Scientist: A proline lies just ahead of a helix at this site, leading into a glycine and a pair of valines. The target is 3-hydroxyacyl-[acyl-carrier-protein] dehydratase from Mesonia: MLLHQFTSLISEQKETNSLTSVLKINANHEIFEGHFPGQPVTPGVVLIQLFKEEAERFYSKSFKIEQTNQAKFLAVVNPQENNEIELQSVFLEKEDQIQLTGKALQKNNVVLKLKLILKPL

The starting minibinder has 67 residues: QEDEEEEEEIERQLANEALSILKKASKKSKKTRRKAFIFFSKLIRSILGSSKISEEFEDEAEEIFNQ

Structure prediction before any mutation:
């Protein structure tokens, strides 16, 4: 998992076809040194990778992303302002694919919505 | 067709954001540039696979890295 040093798991709630996780973002991660000090922005590719890794934890196997659909970045995720993020993932299994419908929230505000199409490696 | 255009738009946005961060990191230090290059190269491959946009990102990132 690429992001194991970028976040840590605070809590999770696992259901039959969904996973809700609360993660703590490491605001002192080295990638933020490349931005202006005091205003780190979590890159969009990081946020999408977090959802891929949620699926990998849920199913205990590796995936590749076939499609990233309907991604809407609705607010900036600045870990120095709020380092906790909630990831809500709903999974739909279809033949050899998994559809992940995801929402990321900070303080009950939706910051990202997306759909991923995943295939096992 | 509409889904393909939306996906391409998202992929371009993600690649451009990553390149912007790499360009800023390259102005800080060689160590910061190298760490950002490795991190984003792995992420872009993970998110975009072997798409044309991913290949364009790799080419531009190598140019920044070799400056």
């Amino acid at each position: 998992m690429l992001l194991h040093q970028f976040t840590s798991l605070i809590s999770e709630q696992k259901e039959t076809n969904s996973l809700t996780s609360v993660l703590k973002i490491n605001a002192n991660h080295e990638i933020f040194e490349g931005h202006f000090p005091g205003q780190p922005v979590t890159p969009g590719v990081v946020l999408i990778q977090l959802f891929k890794e949620e699926a990998e934890r849920f199913y205990s196997k590796s995936f590749k992303i076939e499609q990233t659909n309907q991604a809407k970045f609705l607010a900036v995720v600045n870990p120095q302002e709020n380092n906790e993020i909630e990831l809500q993932s709903v999974f739909l299994e279809k033949e050899d694919q998994i559809q992940l419908t995801g929402k990321a929230l900070q303080k009950n505000n939706v910051v990202l919505k997306l759909k991923l199409i995943l295939k096992p490696l | 067709q509409e889904d393909e255009e939306e996906e391409e738009e998202i992929e371009r946005q993600l690649a451009n954001e990553a390149l912007s961060i790499l360009k800023k990191a390259s102005k800080k230090s060689k160590k910061t540039r190298r760490k950002a290059f490795i991190f984003f190269s792995k992420l872009i491959r993970s998110i975009l696979g072997s798409s044309k946009i991913s290949e364009e990102f790799e080419d531009e990132a190598e140019e920044i890295f070799n400056q």

Colleague: Every structure and binding effect here is computed, and none is measured. Each mutant is built on the best design so far, the incumbent, and compared with it.

Scientist: Take Ile10Leu/Ile47Glu. Binder Ile10 touches target Ala71, and binder Ile47 touches target Val45, Ile48 and Gln49. Is this a stronger binder?

Colleague: No, it is predicted to be weaker. Leu10 adds target Phe73. Glu47 hydrogen-bonds to the target's Gln49 backbone, but binder Ser46 loses its bond to that residue. A charge against nonpolar side chains is probably costly.

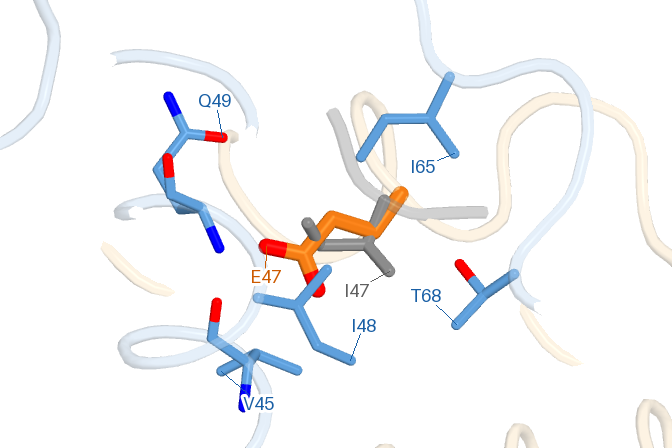
Ile47Glu near target Val45, Ile48 and Gln49, with the old side chain gray, the new one orange and target residues blue. Dashes in these pictures mark polar contacts in a single prediction; only those that persist from model to model count as bonds in the text.

Scientist: Glu6 bonds to the target's Gln70 backbone, and Leu43 rests on target Leu2, Val45 and Gln49. Would Glu6Asn/Leu43Tyr help engagement?

Colleague: No, it should hinder it greatly. No reliable bound arrangement emerges. Tyrosine may be too bulky there, though either replacement could be responsible.

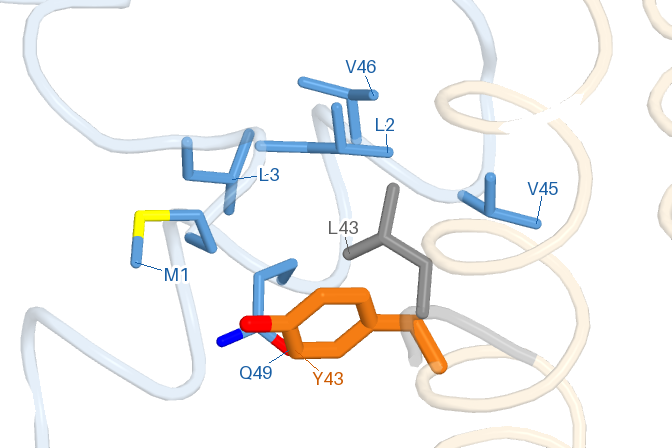
Leu43Tyr near target Leu2, Val45 and Gln49.

Scientist: Glu7 touches target Gln67, and Phe39 covers target Leu3, Phe6, Ile31 and Val46. Does Glu7Ala/Phe39Val lose affinity?

Colleague: No, predicted affinity is preserved, though the incumbent stays. Ala7 still touches target Gln67, while Val39 keeps only target Ile31. New contacts elsewhere, including a salt bridge from binder Lys35 to target Glu33, may compensate.

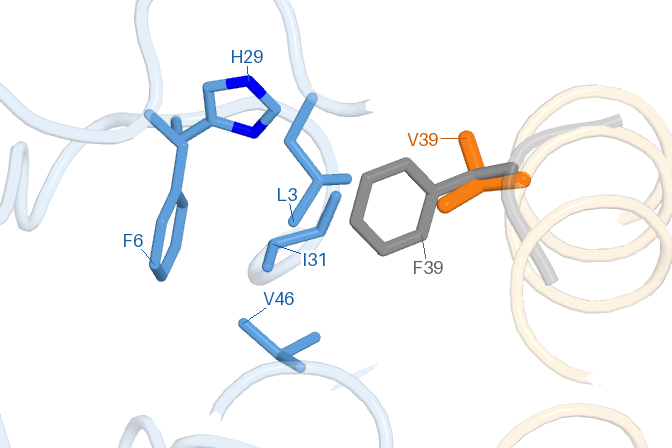
Phe39Val near target Leu3, Phe6, Ile31 and Val46.

Scientist: Leu14 sits against target Gly44, Val45, Ile48 and Phe73, while Ile44 grazes target Val45. Is Leu14Trp/Ile44Val stronger?

Colleague: No, it is modelled as weaker. Trp14 trades target Gly44 and Phe73 for Thr68, and Val44 makes no lasting contact. The large ring seems to shift the fit, since binder Ile10 also leaves target Ala71.

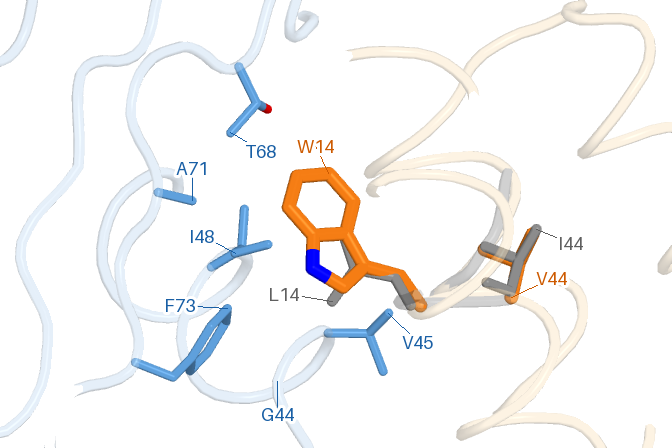
Leu14Trp/Ile44Val near target Gly44, Val45, Ile48 and Phe73.

Scientist: Neither Glu2 nor the loop residue Gly49 steadily touches the target. Would Glu2Ala/Gly49Val help?

Colleague: Yes, it should help, and this becomes the incumbent. Ala2 remains out of contact, but Val49 reaches target Ile65 and Glu66, probably supplying nonpolar surface that glycine lacks. Binder Thr32 also gains a hydrogen bond to target Glu33.

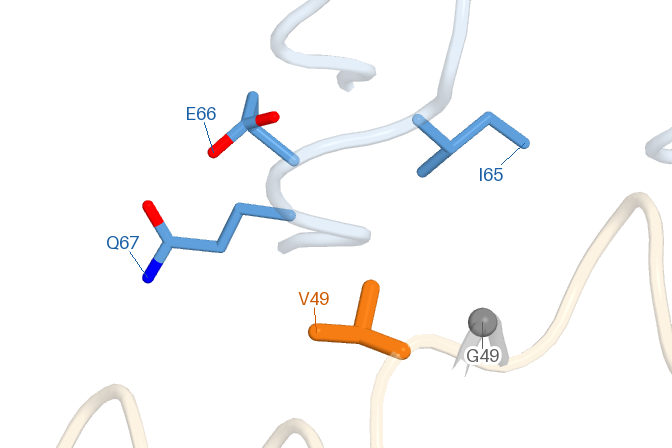
Gly49Val near target Ile65 and Glu66.

Scientist: Ala2 is free of the target, and Lys35 forms a salt bridge with target Glu30. Does Ala2Glu/Lys35Arg lose affinity?

Colleague: No, computed affinity holds, and the incumbent stays. Arg35 keeps the bridge, so either positive side chain seems suitable. Glu2 returns without contact or apparent cost, suggesting that Val49 drives the previous gain.

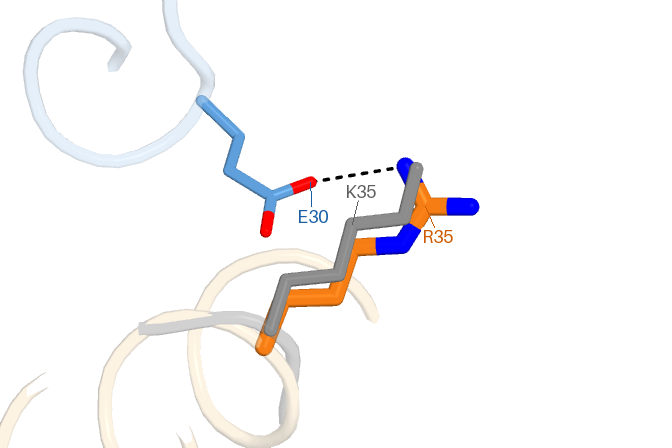
Lys35Arg beside target Glu30.

Scientist: Glu7 touches target Gln67, and Phe39 now meets target His29 as well as its nonpolar partners. Is Glu7Arg/Phe39His stronger?

Colleague: No, the prediction is weaker. Arg7 extends to target Thr68 and Asn69. His39 leaves the nonpolar patch to hydrogen-bond with target Glu30, which is probably a poor exchange.

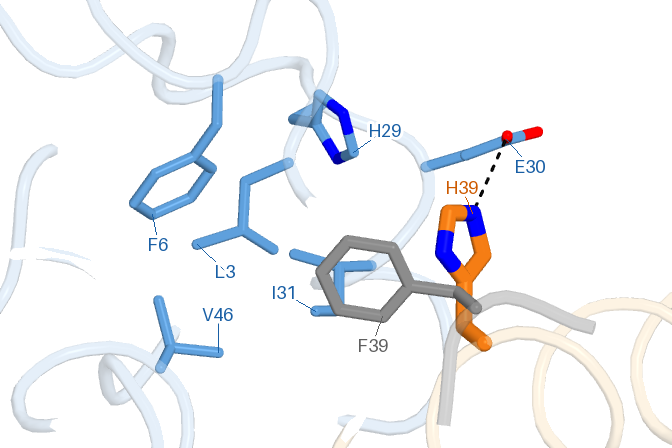
Phe39His near target Leu3, Glu30, Ile31 and Val46.

Scientist: Lys24 touches target Gly34, and Phe39 covers that same patch. Would Lys24Glu/Phe39Leu help?

Colleague: No, predicted engagement seems unaffected, so neither is kept. Glu24 only brushes target Gly34, and Leu39 retains just target Ile31. As with valine, a smaller nonpolar group appears sufficient.

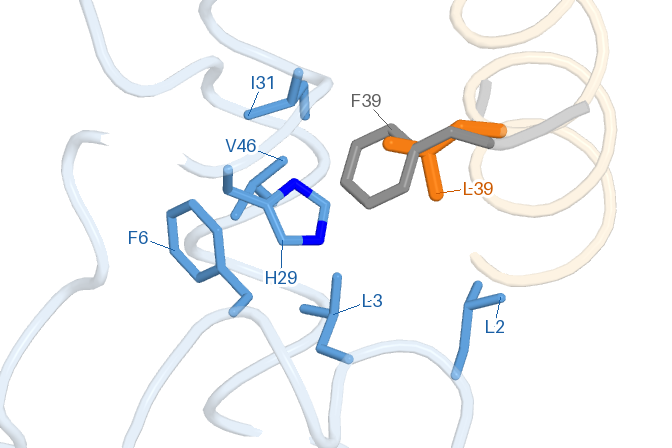
Phe39Leu near target Leu3, Ile31 and Val46.

Scientist: Does Glu6Ile/Phe39Asn lose affinity? It replaces the bond donor or acceptor facing the target's Gln70 backbone and the ring over target Ile31 and its neighbours.

Colleague: Yes, much predicted affinity is lost, and the binder finds no dependable placement. Polar asparagine may suit that patch poorly, but the loss of Glu6 could also matter.

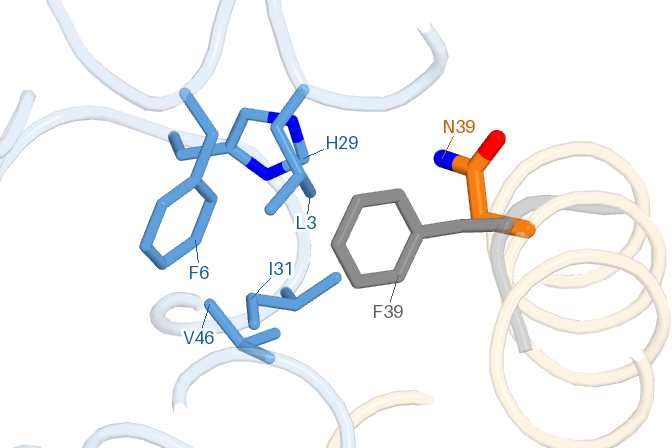
Phe39Asn, laid onto the earlier design's pose, near target Leu3, Ile31 and Val46.

Scientist: Glu7 touches target Gln67, and Ile21 touches target His35 and Pro43. Is Glu7Arg/Ile21Val stronger?

Colleague: Yes, it is predicted to be stronger and becomes the incumbent. Arg7 spans target Gln67 and Thr68, while Val21 keeps only target Pro43. Arginine's reach along the strand may help, though neither replacement is isolated. Its presence here further implicates His39 in the earlier loss.

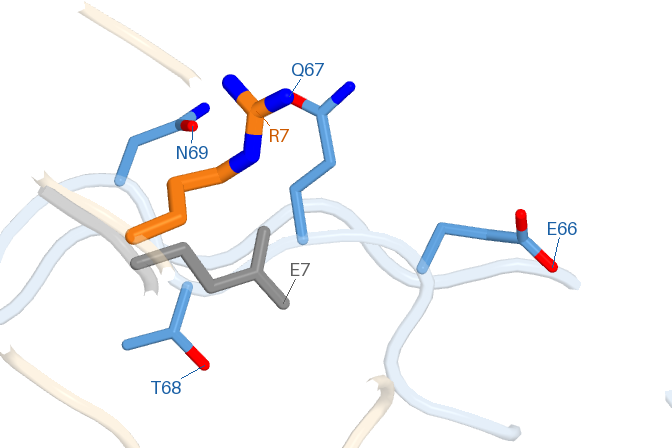
Glu7Arg near target Glu66, Gln67 and Thr68.

Scientist: With Arg7 on target Gln67 and Thr68, and Lys35 bridging to target Glu30, would Arg7Val/Lys35Gln help?

Colleague: No, it should hinder engagement. Val7 reaches only target Gln67, and Gln35 offers target Glu30 a neutral hydrogen bond instead of a salt bridge. Both shorter reach and lost charge could contribute.

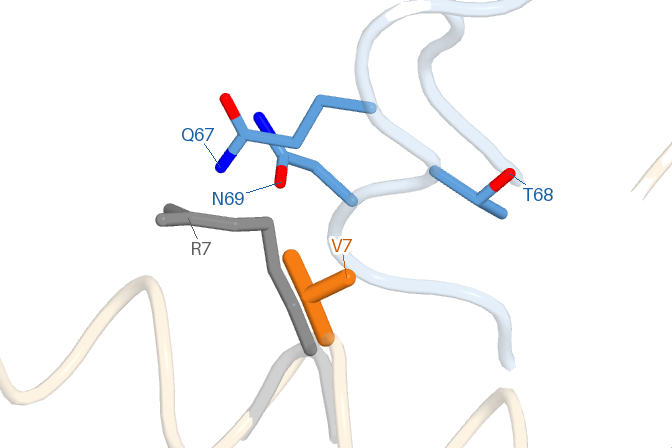
Arg7Val near target Gln67 and Thr68.

Scientist: Lys28 lies on target Glu33 and Gly34, bonding to the former's backbone. Val49 touches target Ile65 and Glu66. Does Lys28Tyr/Val49Leu lose affinity?

Colleague: Yes, the predicted loss is large. Tyr28 keeps those contacts and adds target Pro37, while Leu49 swaps target Ile65 for Gln67. Binder Thr32 and Ser46 lose bonds to target Glu33 and Lys52, respectively, so the added bulk may unsettle the fit.

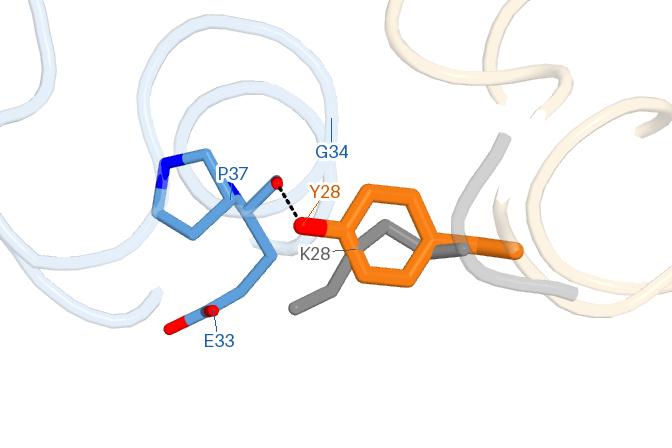
Lys28Tyr near target Glu33, Gly34 and Pro37.

Scientist: Phe39 touches target Leu3, His29, Ile31 and Val46, and Leu43 touches target Val45, Val46 and Gln49. Is Phe39Leu/Leu43Lys stronger?

Colleague: No, it is predicted to be far weaker, with no trustworthy docking. Since Leu39 is tolerated in an earlier mutant, the likelier cause is lysine's charge against the target's valines.

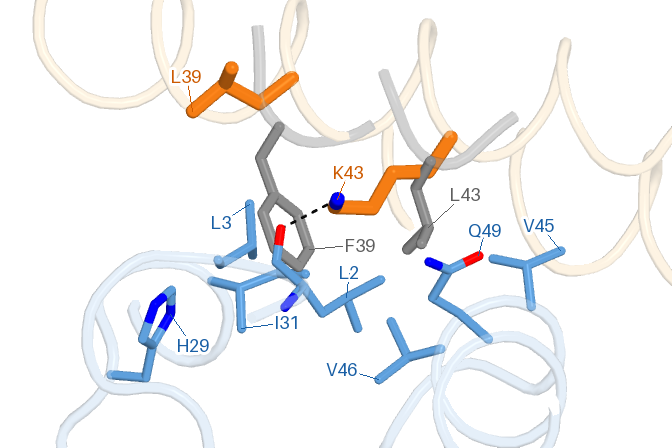
Phe39Leu/Leu43Lys near target Ile31, Val45, Val46 and Gln49.

Scientist: Glu17 touches target Pro43 and bonds to the target's Gly44 backbone. Leu43 sits as before. Would Glu17Ile/Leu43Ile help?

Colleague: No, it should hinder engagement badly. Ile17 touches target Pro43, Val45 and Phe73 but cannot make that hydrogen bond, and Ile43 loses target Gln49. The missing bond and the altered branching may both matter.

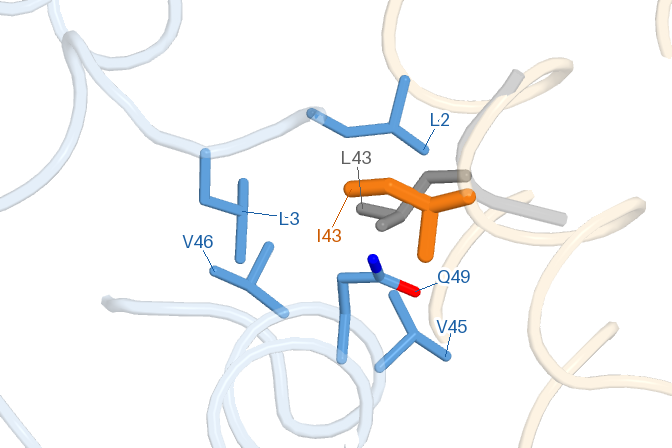
Leu43Ile near target Val45, Val46 and Gln49.

Scientist: Leu14 meets target Gly44, Val45, Ile48 and Phe73, with Leu43 on the target's valines and Gln49. Does Leu14Tyr/Leu43Met lose affinity?

Colleague: Yes, computed affinity falls sharply. Tyr14 exchanges target Gly44 for Thr68, much as tryptophan does. Met43 leaves the valines for target Leu2 and Leu3. Leucine's shape seems to suit both positions better.

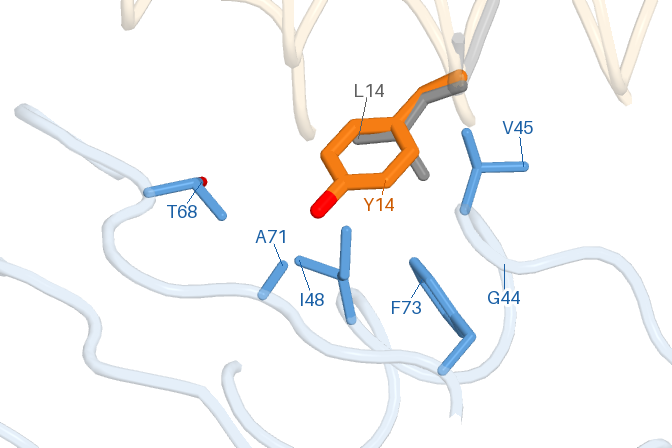
Leu14Tyr near target Gly44, Ile48, Thr68 and Phe73.

Scientist: Arg7 lies along target Gln67 and Thr68, and Glu17 bonds to target Gly44. Is Arg7Leu/Glu17Trp stronger?

Colleague: No, it is modelled as far weaker. Leu7 keeps only target Thr68. Trp17 spreads over target Val41, Pro43, Gly44 and Phe73 without the backbone bond, and that extra packing apparently cannot offset the losses.

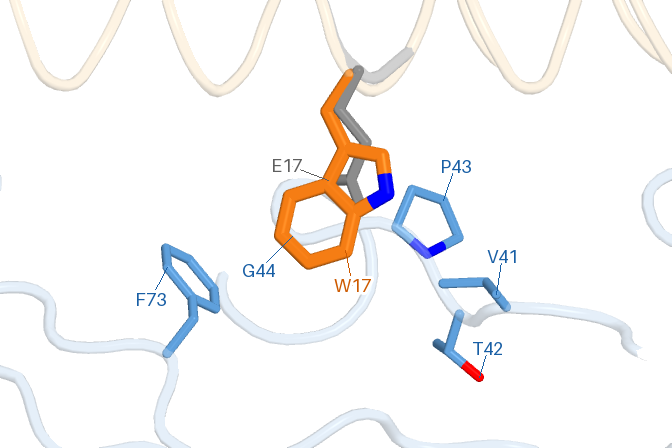
Glu17Trp near target Val41, Pro43, Gly44 and Phe73.

Scientist: Glu17 holds the target's Gly44 backbone, and Lys35 pairs with target Glu30. Would Glu17Ser/Lys35Glu help?

Colleague: No, it should hinder engagement. Ser17 scarcely reaches target Pro43 and Gly44, and Glu35 puts a negative charge beside target Glu30, where repulsion is likely.

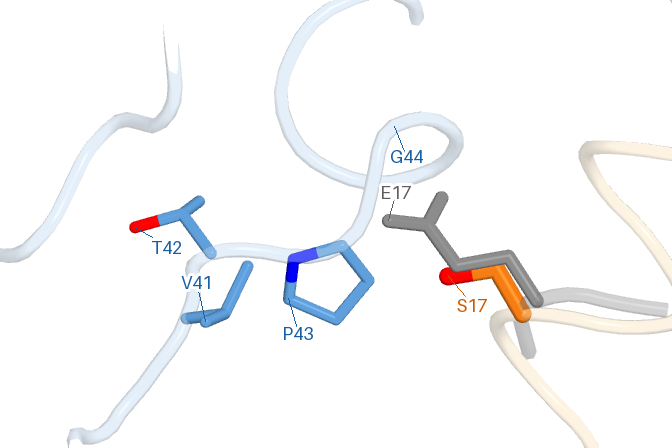
Glu17Ser near target Pro43 and Gly44.

Scientist: Which design comes out best overall?

Colleague: The one carrying Glu2Ala/Glu7Arg/Ile21Val/Gly49Val. It is predicted to bind far better than the starting design, with a confidently modelled interface: QADEEEREEIERQLANEALSVLKKASKKSKKTRRKAFIFFSKLIRSILVSSKISEEFEDEAEEIFNQ

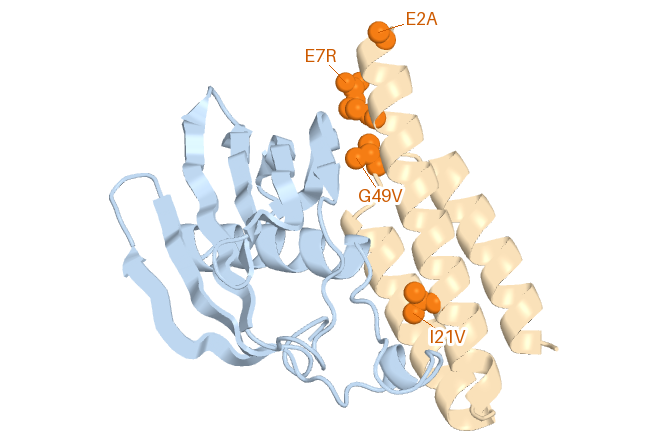
The final complex, with the target pale blue, the binder pale orange and side chains that differ from the start as orange spheres.

Scientist: What does this target want from a binder?

Colleague: The predictions favor a close-fitting nonpolar core, with binder Leu14, Leu43 and Ile47 around target Val45. Binder position 39 accepts phenylalanine, leucine or valine against target Ile31. Around that core they favor Glu17 for the target's Gly44 backbone, lysine or arginine at 35 for target Glu30, Val49 against target Ile65, and Arg7 together with Val21.

They disfavor aromatic rings at binder position 14, polar groups at 39, charge at 47, and every tested substitute at 17 and 43. Because the replacements come in pairs, these individual preferences remain inferences.